# A nanobody on the helical face of S-adenosylmethionine decarboxylase

The surface this nanobody covers on bacterial S-adenosylmethionine decarboxylase proenzyme is mostly helical, with a hydrophobic patch next to an exposed aspartate and further charged side chains around the rim. None of these binders has been made or tested, and all structures and binding effects are computed.

Target sequence: MKAIGTHLVVDAWESPAELLNDPECIRGALMDAVSVGGATLIDLCVHQFSPHGVTATATLAESHIALHTWPEHGYFAADLFFCGAGNPRKALEFLTQVLQAKQAKITTLTRGFEPMARPEDSSRWRPESQAVPAG

Starting nanobody: EVQLVESGGGLVQAGGSLRLSCAASGRTASRYNMGWFRQAPGKERTFVARIYKANGFTYYADSVKGRFTISRDNAKNTVYLQMNSLKPEDTAIYYCAAREYVGRTTAKDYWGQGTQVTVSS

A model of the two together, with the target as the first chain:
Amino acid sequence: MKAIGTHLVVDAWESPAELLNDPECIRGALMDAVSVGGATLIDLCVHQFSPHGVTATATLAESHIALHTWPEHGYFAADLFFCGAGNPRKALEFLTQVLQAKQAKITTLTRGFEPMARPEDSSRWRPESQAVPAG
Amino acid sequence: EVQLVESGGGLVQAGGSLRLSCAASGRTASRYNMGWFRQAPGKERTFVARIYKANGFTYYADSVKGRFTISRDNAKNTVYLQMNSLKPEDTAIYYCAAREYVGRTTAKDYWGQGTQVTVSS
């Protein structure tokens, strides 16, 4: 199967609150993570919430990085989607290190244009497989 | 507006050590994410190490991890690169850089003049 990109979904714990609640720190960390991952930054939006928390979205030529922080829990959630060239795992590792997370959980998703083909027992929805009323 | 002057380069045998210094003036180095880059003959300038202002976090290129250490002495307004276990492929002009983030997506780097490191086999 040919994947069109790698999508990493990340939970990170035990990051210092002062880093997670600093929008300029988040901005710089994301810009550097993009470079470390070999991607090209197109645009970056960073928003700080009251009383705390930062959401940031980076648009890349290779798709995106998005994250939200909960400084009060020392936690952030992120997703990194790189289509084509680039190394999203390296970008992720840098990001967790620069934000000093002590634990992280990574889930990797494969994305692609081709619908799943299951030889004998496909569960892929098709128009002719819709339920037809018995009556 | 920050000015950077590197020193400490020279000729050293493989396996040896050198310490590079980067003296900042005009503005304090602590206002920037500071780093070292190097350029081998006929090659592009490549990243070596960076130290972050906010938390002192250090990040290294894979090729130097475990052998090189970046550090900062704020009292002397100076950043160092301790280079141990040097190899001939470490031969390059080493540049100090100060990075600030300007605008939404732009980083600006200020560069020193470079210092030559030559590692003989």
């Amino acid at each position: 199967m040919k994947a069109i990109g790698t999508h990493l979904v990340v939970d990170a714990w035990e990051s210092p609150a002062e880093l997670l609640n600093d929008p300029e720190c988040i901005r710089g960390a994301l810009m550097d993570a993009v470079s470390v991952g070999g991607a090209t930054l197109i645009d970056l939006c960073v928003h700080q919430f009251s009383p705390h928390g930062v959401t940031a979205t980076a648009t890349l030529a290779e798709s995106h990085i998005a994250l939200h922080t909960w400084p009060e829990h020392g936690y952030f959630a992120a997703d990194l989607f790189f289509c084509g060239a680039g190394n999203p795992r390296k970008a992720l590792e840098f990001l967790t290190q620069v934000l000093q997370a002590k634990q992280a959980k990574i889930t990797t998703l494969t994305r692609g244009f081709e619908p799943m083909a299951r030889p004998e027992d496909s569960s892929r929805w098709r128009p002719e497989s819709q339920a037809v009323p018995a009556g | 507006e920050v000015q950077l002057v590197e020193s400490g380069g020279g000729l050293v045998q493989a396996g040896g050590s050198l310490r590079l210094s980067c003296a900042a003036s005009g503005r304090t180095a602590s206002r920037y994410n500071m780093g070292w880059f190097r350029q081998a003959p006929g090659k592009e300038r490549t990243f070596v190490a960076r130290i972050y202002k906010a938390n002192g976090f250090t990040y290294y290129a894979d090729s130097v991890k475990g052998r090189f250490t970046i550090s900062r002495d704020n009292a002397k307004n100076t950043v160092y690169l301790q280079m141990n276990s040097l190899k001939p492929e470490d031969t390059a002009i080493y540049y100090c850089a100060a990075r600030e983030y300007v605008g939404r997506t732009t980083a600006k780097d200020y560069w020193g003049q470079g210092t030559q490191v030559t590692v003989s086999s």

Numbering is sequential along each chain rather than following an antibody scheme.

At the start, the binder's CDR2 lays Tyr52, Phe57 and Tyr59 over the patch formed by target Val36, Phe94 and Val98. Target Asp32 hydrogen-bonds with binder Tyr52 and Tyr101 and forms a salt bridge with binder Arg99. CDR3 continues past target Met31 to the stretch from Leu41 to Leu44, while the binder's framework Asp62 pairs with target Lys90. Each trial makes substitutions in the parent, the best design up to that point, and is compared with it.

## CDR2 and CDR3 across the helices

Trial 1 combines Asn55Asp, Tyr59Leu, Tyr101Ile and Arg104Ser, and the interface is predicted to be far less stable. In the parent, CDR2 Asn55 hydrogen-bonds to the backbone of target Val98, a role that aspartate, with no side-chain donor, is poorly equipped to fill. The aliphatic replacements also remove rings that cover target Phe94 and Met31, and the serine gives up a salt bridge to target Asp43. The variant has no reliable placement, so its contacts cannot be read.

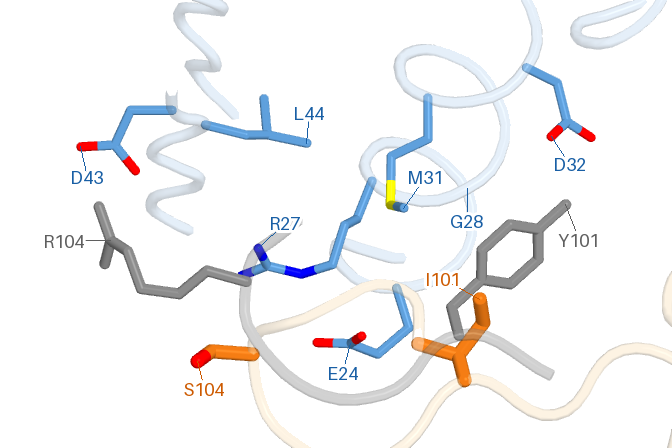
Tyr101Ile and Arg104Ser laid onto the parent's pose near target Arg27, Met31, Asp32 and Asp43, with old side chains gray, new ones orange and target residues blue. Throughout, dashed lines are the polar contacts of just the one model drawn; a bond that most other predictions lack is treated as absent in the text.

Carrying Tyr59Ala and Tyr101Leu, the binder in trial 2 is predicted to bind far worse than the parent. Tyr59 normally rests against target Val36 and Phe94, and Tyr101 lies along target Gly28, Met31 and Asp32. No dependable pose emerges, perhaps because neither replacement offers a broad, flat face.

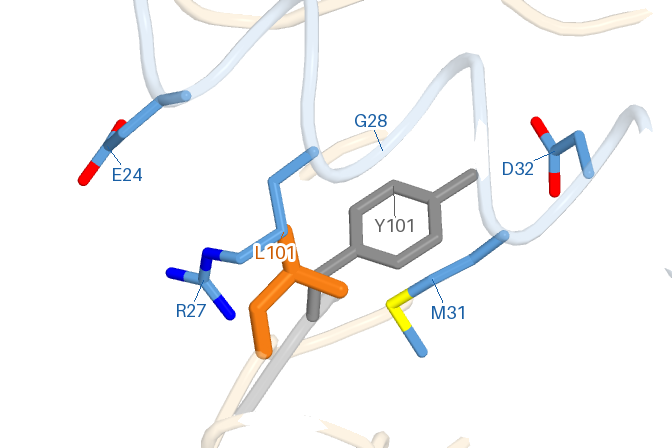
Tyr101Leu beside target Gly28, Met31 and Asp32.

Under Tyr52Gln, Asn55Gln, Gly103Asn and Arg104Glu in trial 3, predicted affinity drops steeply. Glutamine at 52 removes a ring from target Phe94 and Val98, and glutamate at 104 puts a negative charge where arginine paired with target Asp43. Either could hurt, but the placement is too uncertain to tell.

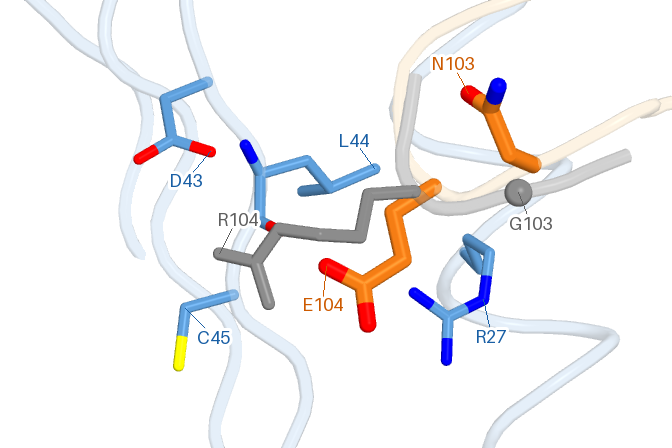
Arg104Glu and Gly103Asn near target Arg27, Asp43 and Leu44.

## CDR3 beside target Met31 and Asp43

After Asn33Asp, Arg104Ser, Thr105Ser and Ala107Pro in trial 4, the modelled interface is plausibly less stable. Pro107 sits more fully against target Met31 than alanine did, and Asp33 in CDR1 stays clear of the target. However, Ser104 loses the arginine's bonds to target Arg27 and Asp43, and Ser105 only brushes target Met31 and Leu44, where threonine lay against Leu41, Asp43 and Leu44. Binder Tyr101 also releases target Asp32.

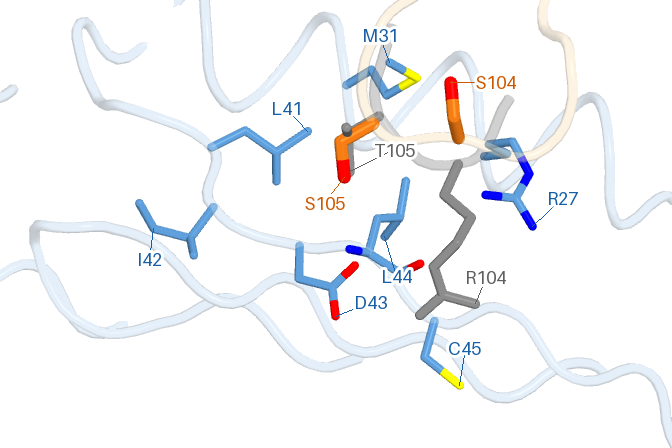
Thr105Ser and Arg104Ser with target Arg27, Met31 and Leu41 through Cys45.

With just Arg104Ser and Thr105Ser, the trial 5 binder is expected to bind worse than the parent. Ser104 keeps the backbone hydrogen bond to target Arg27 but cannot make the salt bridge. Ser105, lacking threonine's methyl group, loses target Leu41, and binder Tyr101 no longer lies against target Asp32. Trimming both side chains may leave this part of the loop poorly supported.

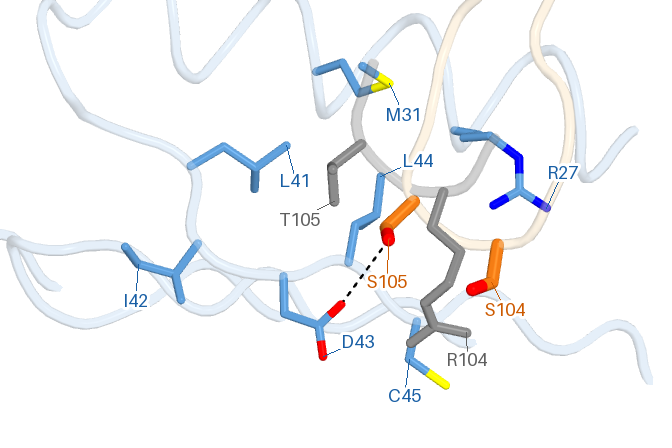
Thr105Ser and Arg104Ser facing target Arg27, Leu41, Asp43 and Leu44.

Trial 6 pairs Arg104Ser with Ala107Pro, and predicted affinity goes up. Ser104 merely grazes target Met31, so the arginine's salt bridge appears dispensable here. Pro107 settles against that methionine, a good partner for a nonpolar ring, and may also stiffen CDR3. Trial 4 contained this same pair, which implicates its additional Asn33Asp or Thr105Ser, or both, in that setting. The design with Ser104 and Pro107 becomes the parent.

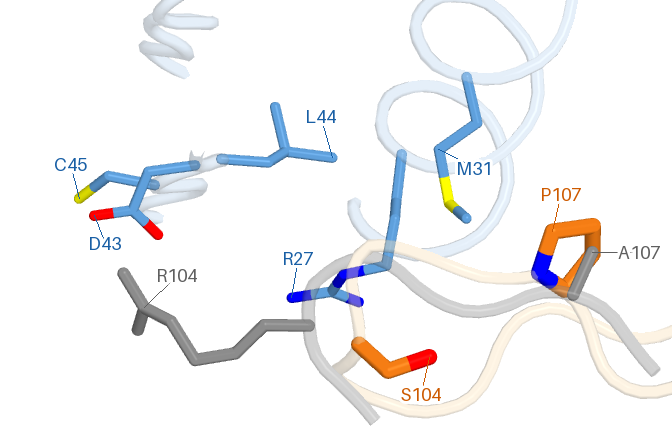
Arg104Ser and Ala107Pro near target Arg27, Met31 and Asp43.

## The hydrophobic patch and target Asp32

With Tyr52Met, Asn55Ile, Val102Pro and Thr106Arg, trial 7 gives an interface predicted to be much less stable. Methionine cannot reproduce Tyr52's hydrogen bond to target Asp32, and isoleucine has no amide to offer the backbone of target Val98. The two CDR3 positions had little or no target contact. Lost polar anchoring in CDR2 is a reasonable guess, although no trustworthy pose supports it.

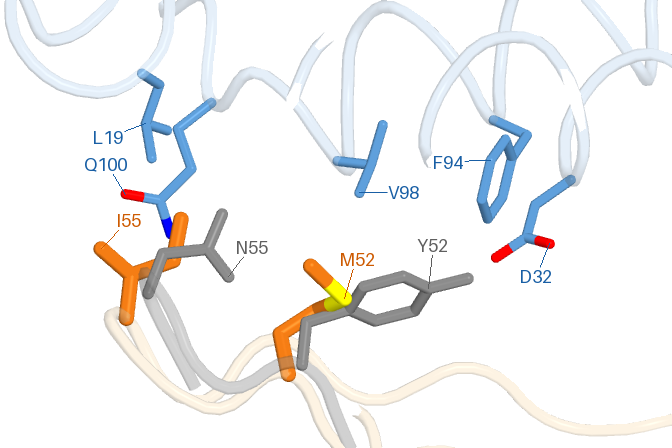
Tyr52Met and Asn55Ile laid onto the parent's pose beside target Leu19, Asp32, Phe94 and Val98.

Carrying Ala54Val, Tyr59Asp, Tyr101Asp and Pro107Met, the trial 8 binder is predicted to bind far worse. It shifts on the surface, bringing Val54 onto target Phe94, Gln97 and Val98. Asp59 trades hydrophobic contact for a hydrogen bond to target Ser35, Met107 leaves the target, and Asp101 ends up near the like charge of target Asp32.

That target aspartate loses a salt bridge from binder Arg50 and its hydrogen bond from Tyr52, which now bonds to target Ser35. A new bond from binder Asn33 to target Asp32 apparently cannot compensate.

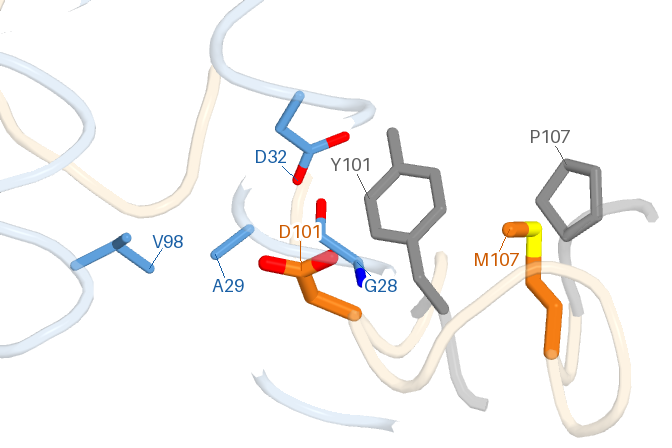
Tyr101Asp and Pro107Met, with the parent laid onto the new pose and target Gly28, Ala29, Asp32 and Val98 drawn.

Under Ala54Ile, Ser104Arg, Thr105Pro and Pro107Ser in trial 9, computed affinity falls sharply and the binder finds no settled position. Isoleucine adds bulk near target Leu19, serine removes the ring from target Met31, and proline constrains the backbone where Thr105 met target Leu41 and Asp43. Restoring the original arginine does not rescue this combination.

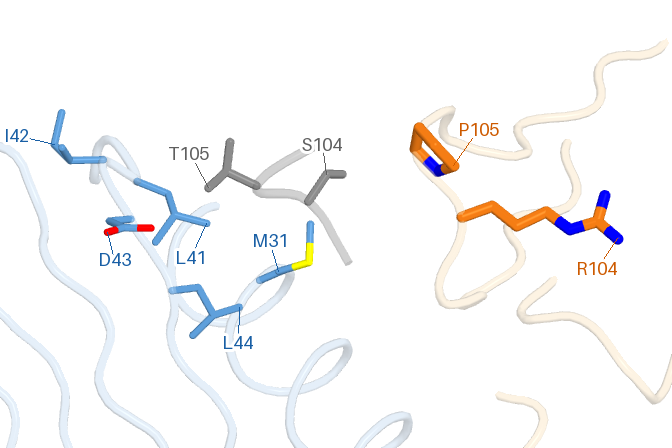
Thr105Pro and Ser104Arg laid onto the parent's pose near target Met31, Leu41 and Asp43.

Trial 10 introduces Ala54Arg, Tyr59His, Arg99Lys and Tyr101Phe, and the predicted interface is far less stable. Lysine keeps the charge facing target Asp32 but has less reach than arginine, while phenylalanine cannot hydrogen-bond to that aspartate. Histidine and the new arginine make CDR2 more polar beside hydrophobic target residues. With the pose unresolved, these effects cannot be separated.

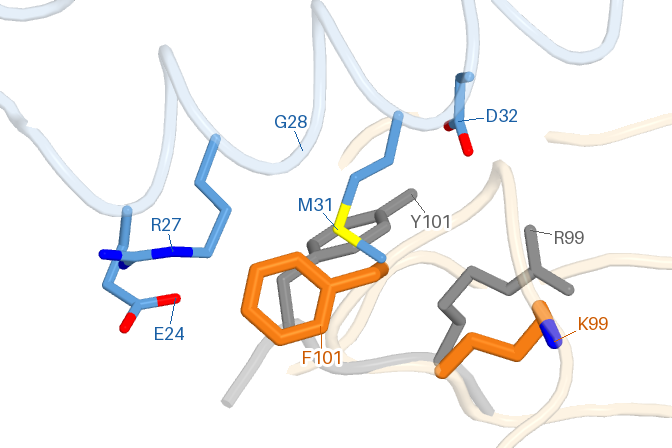
Tyr101Phe and Arg99Lys laid onto the parent's pose near target Gly28, Met31 and Asp32.

## CDR1 and the rim of the interface

With the CDR1 substitutions Ala29Val and Arg31Asn, the trial 11 binder is expected to bind far worse. Neither original residue touches the target consistently, and the variant cannot be placed with confidence. The contacts do not explain this result, though an indirect effect on loop shape or charge is possible.

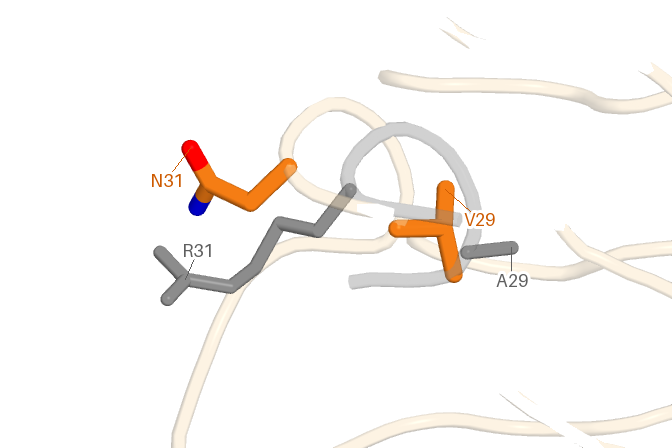
Ala29Val and Arg31Asn, with no target residue near enough to draw.

Under Ala29Ser, Thr105Pro, Thr106Gly and Pro107Ser in trial 12, predicted affinity is greatly reduced. Moving the proline and adding a flexible glycine could reshape the CDR3 segment that meets target Met31, Leu41 and Asp43. As in trial 9, which shares both proline changes, no convincing complex forms in the model.

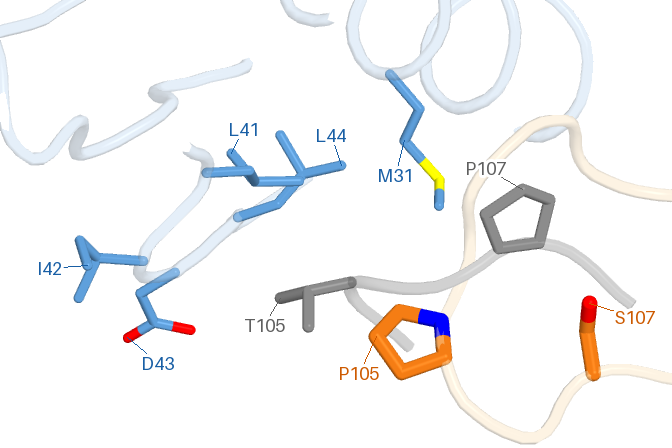
Thr105Pro and Pro107Ser laid onto the parent's pose beside target Met31, Leu41 and Asp43.

After Ala54Val, Tyr59Phe, Val102Pro and Gly103Leu in trial 13, the interface is predicted to be much less stable. Phenylalanine retains a ring for target Val36 and Phe94, so it is the mildest change chemically. Proline and leucine restrict the CDR3 backbone where the glycine skims target Arg27, and valine enlarges CDR2 near target Leu19. The pose is too doubtful to identify a cause.

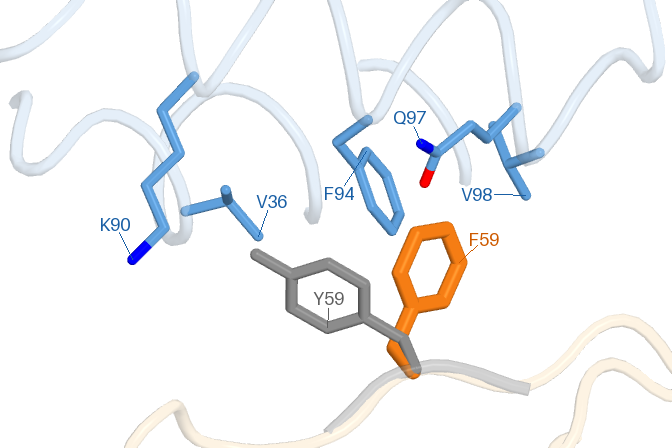
Tyr59Phe laid onto the parent's pose among target Val36, Lys90, Phe94 and Val98.

Carrying Ala29Val and Thr105Ser, the trial 14 binder is predicted to bind worse than the parent. Ser105 exchanges threonine's packing against target Leu41 and Asp43 for hydrogen bonds to Asp43 and the Leu44 backbone, while binder Tyr101 loses its packing against target Asp32. New hydrogen bonds at an exposed rim may gain little, since water competes for them. Binder Val29 stays off the target and the pose survives, casting more suspicion on Arg31Asn in trial 11.

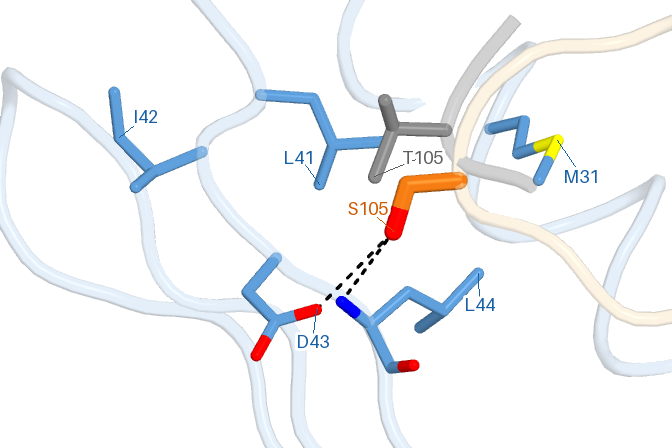
Thr105Ser next to target Leu41, Asp43 and Leu44.

## The loops around target Arg27 and Gly28

Trial 15 makes Arg31Asp, Tyr101Phe, Thr105Ser and Thr106Leu, and predicted affinity goes down a long way. The CDR1 charge is reversed, position 101 loses its hydroxyl near target Asp32, and position 106 gains bulk near target Met31. No reliable pose results. Binder positions 31 and 101 have both been changed in earlier large losses, so either could be involved.

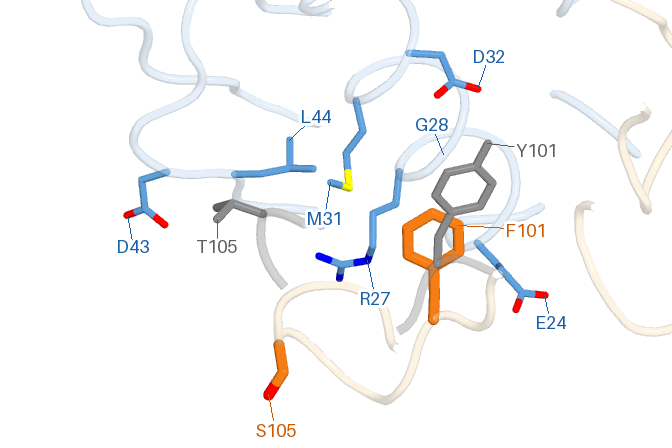
Tyr101Phe and Thr105Ser with target Arg27, Gly28, Met31, Asp32 and Asp43.

With Tyr59Arg, Tyr101Arg, Ser104Arg and Pro107Asn in trial 16, the computed interface is far less stable, and its geometry is undefined. Although the target offers acidic partners, these substitutions replace the rings that cover its Val36, Phe94, Gly28 and Met31 with charged or polar groups. Extra positive charge seems a poor exchange for that fit.

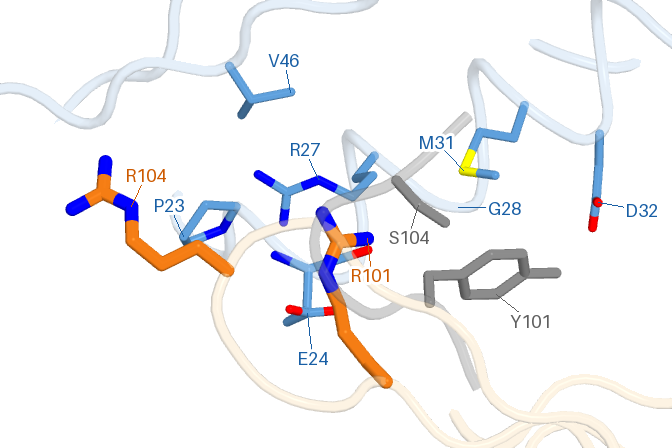
Tyr101Arg and Ser104Arg laid onto the parent's pose near target Glu24, Arg27, Gly28 and Asp32.

Carrying Asn33Asp, Thr105Ser, Thr106Leu and Asp109Asn, the trial 17 binder is predicted to bind better than the parent. Ser105 leaves target Leu41 and Asp43 and only skims Arg27, while the other new side chains make no lasting target contact. The gains appear elsewhere: binder Tyr52 closes against target Asp32, Ala54 meets target Cys25, and Tyr101 reaches target Glu24 while giving up Met31 and Asp32, hydrogen bond included.

This suggests that the loops reseat, with no single substitution clearly responsible. The earlier losses with Thr105Ser therefore seem to depend on context. This variant becomes the parent.

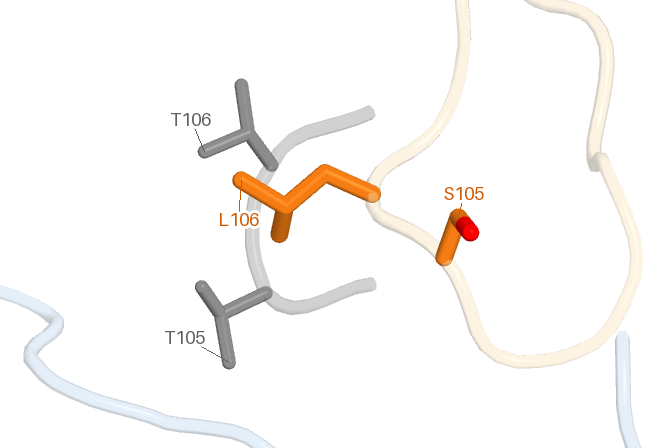
Thr105Ser and Thr106Leu, with the parent laid onto the new pose and no target residue within drawing range.

Under Tyr52Arg, Asn55Trp, Phe57Met and Gly103Glu in trial 18, predicted affinity falls heavily. Arginine could pair with target Asp32, but it removes the ring from target Phe94 and Val98. Tryptophan may crowd the site between target Leu19 and Gln100, and methionine replaces the ring against target Gln97 and Val98. The model gives no credible placement, so any effect of the glutamate near target Arg27 is unknown.

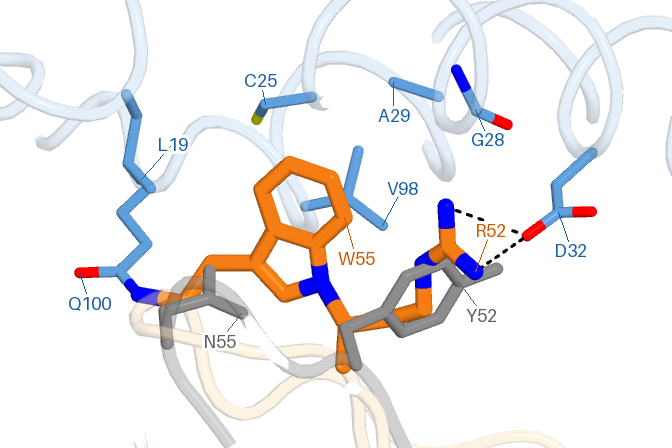
Asn55Trp and Tyr52Arg with target Leu19, Asp32, Val98 and Gln100.

## What this surface asks of a binder

The best design is that of trial 17, which carries Asn33Asp, Arg104Ser, Thr105Ser, Thr106Leu, Ala107Pro and Asp109Asn. Its interface is confidently modelled, and it is predicted to bind far better than the starting nanobody.

Final nanobody: EVQLVESGGGLVQAGGSLRLSCAASGRTASRYDMGWFRQAPGKERTFVARIYKANGFTYYADSVKGRFTISRDNAKNTVYLQMNSLKPEDTAIYYCAAREYVGSSLPKNYWGQGTQVTVSS

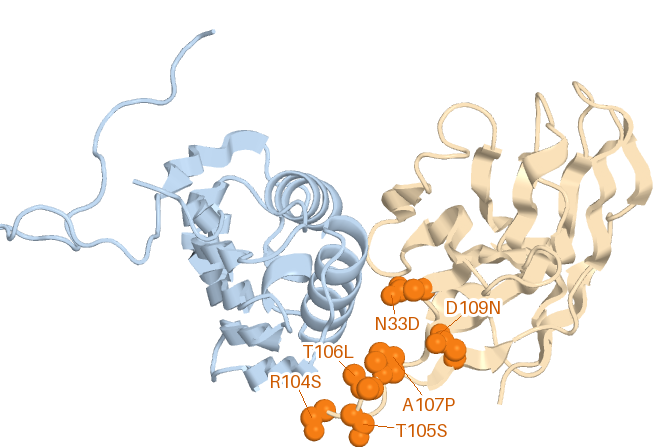
The final complex, with the target pale blue, the binder pale orange and side chains that differ from the start shown as orange spheres.

The predictions favor keeping CDR2 intact. Aromatic Tyr52, Phe57 and Tyr59 cover the target's hydrophobic patch, the small Ala54 fits against target Cys25, and the Asn55 amide suits the backbone of target Val98. Target Asp32 is best served by positive charges and a hydrogen-bond donor, supplied by binder Arg50, Arg99 and Tyr52. At the rim, binder Lys53 pairs with target Glu24 and binder Asp62 with target Lys90.

In CDR3, the predictions favor tyrosine at 101 along target Glu24, Arg27 and Gly28, and proline at 107 against target Met31. Serine suffices at 104, where the backbone bonds to target Arg27. The Tyr101 hydrogen bond to target Asp32 and the contacts with target Leu41 through Leu44 can be given up in a suitable context.

The changes to avoid, by these predictions, are removing the aromatic rings, bringing an acid close to target Asp32, and putting proline at binder positions 102 or 105. Replacing binder Arg31 also looks risky, even though it makes no steady target contact. Because every trial changed several residues, these preferences describe combinations more securely than any single position.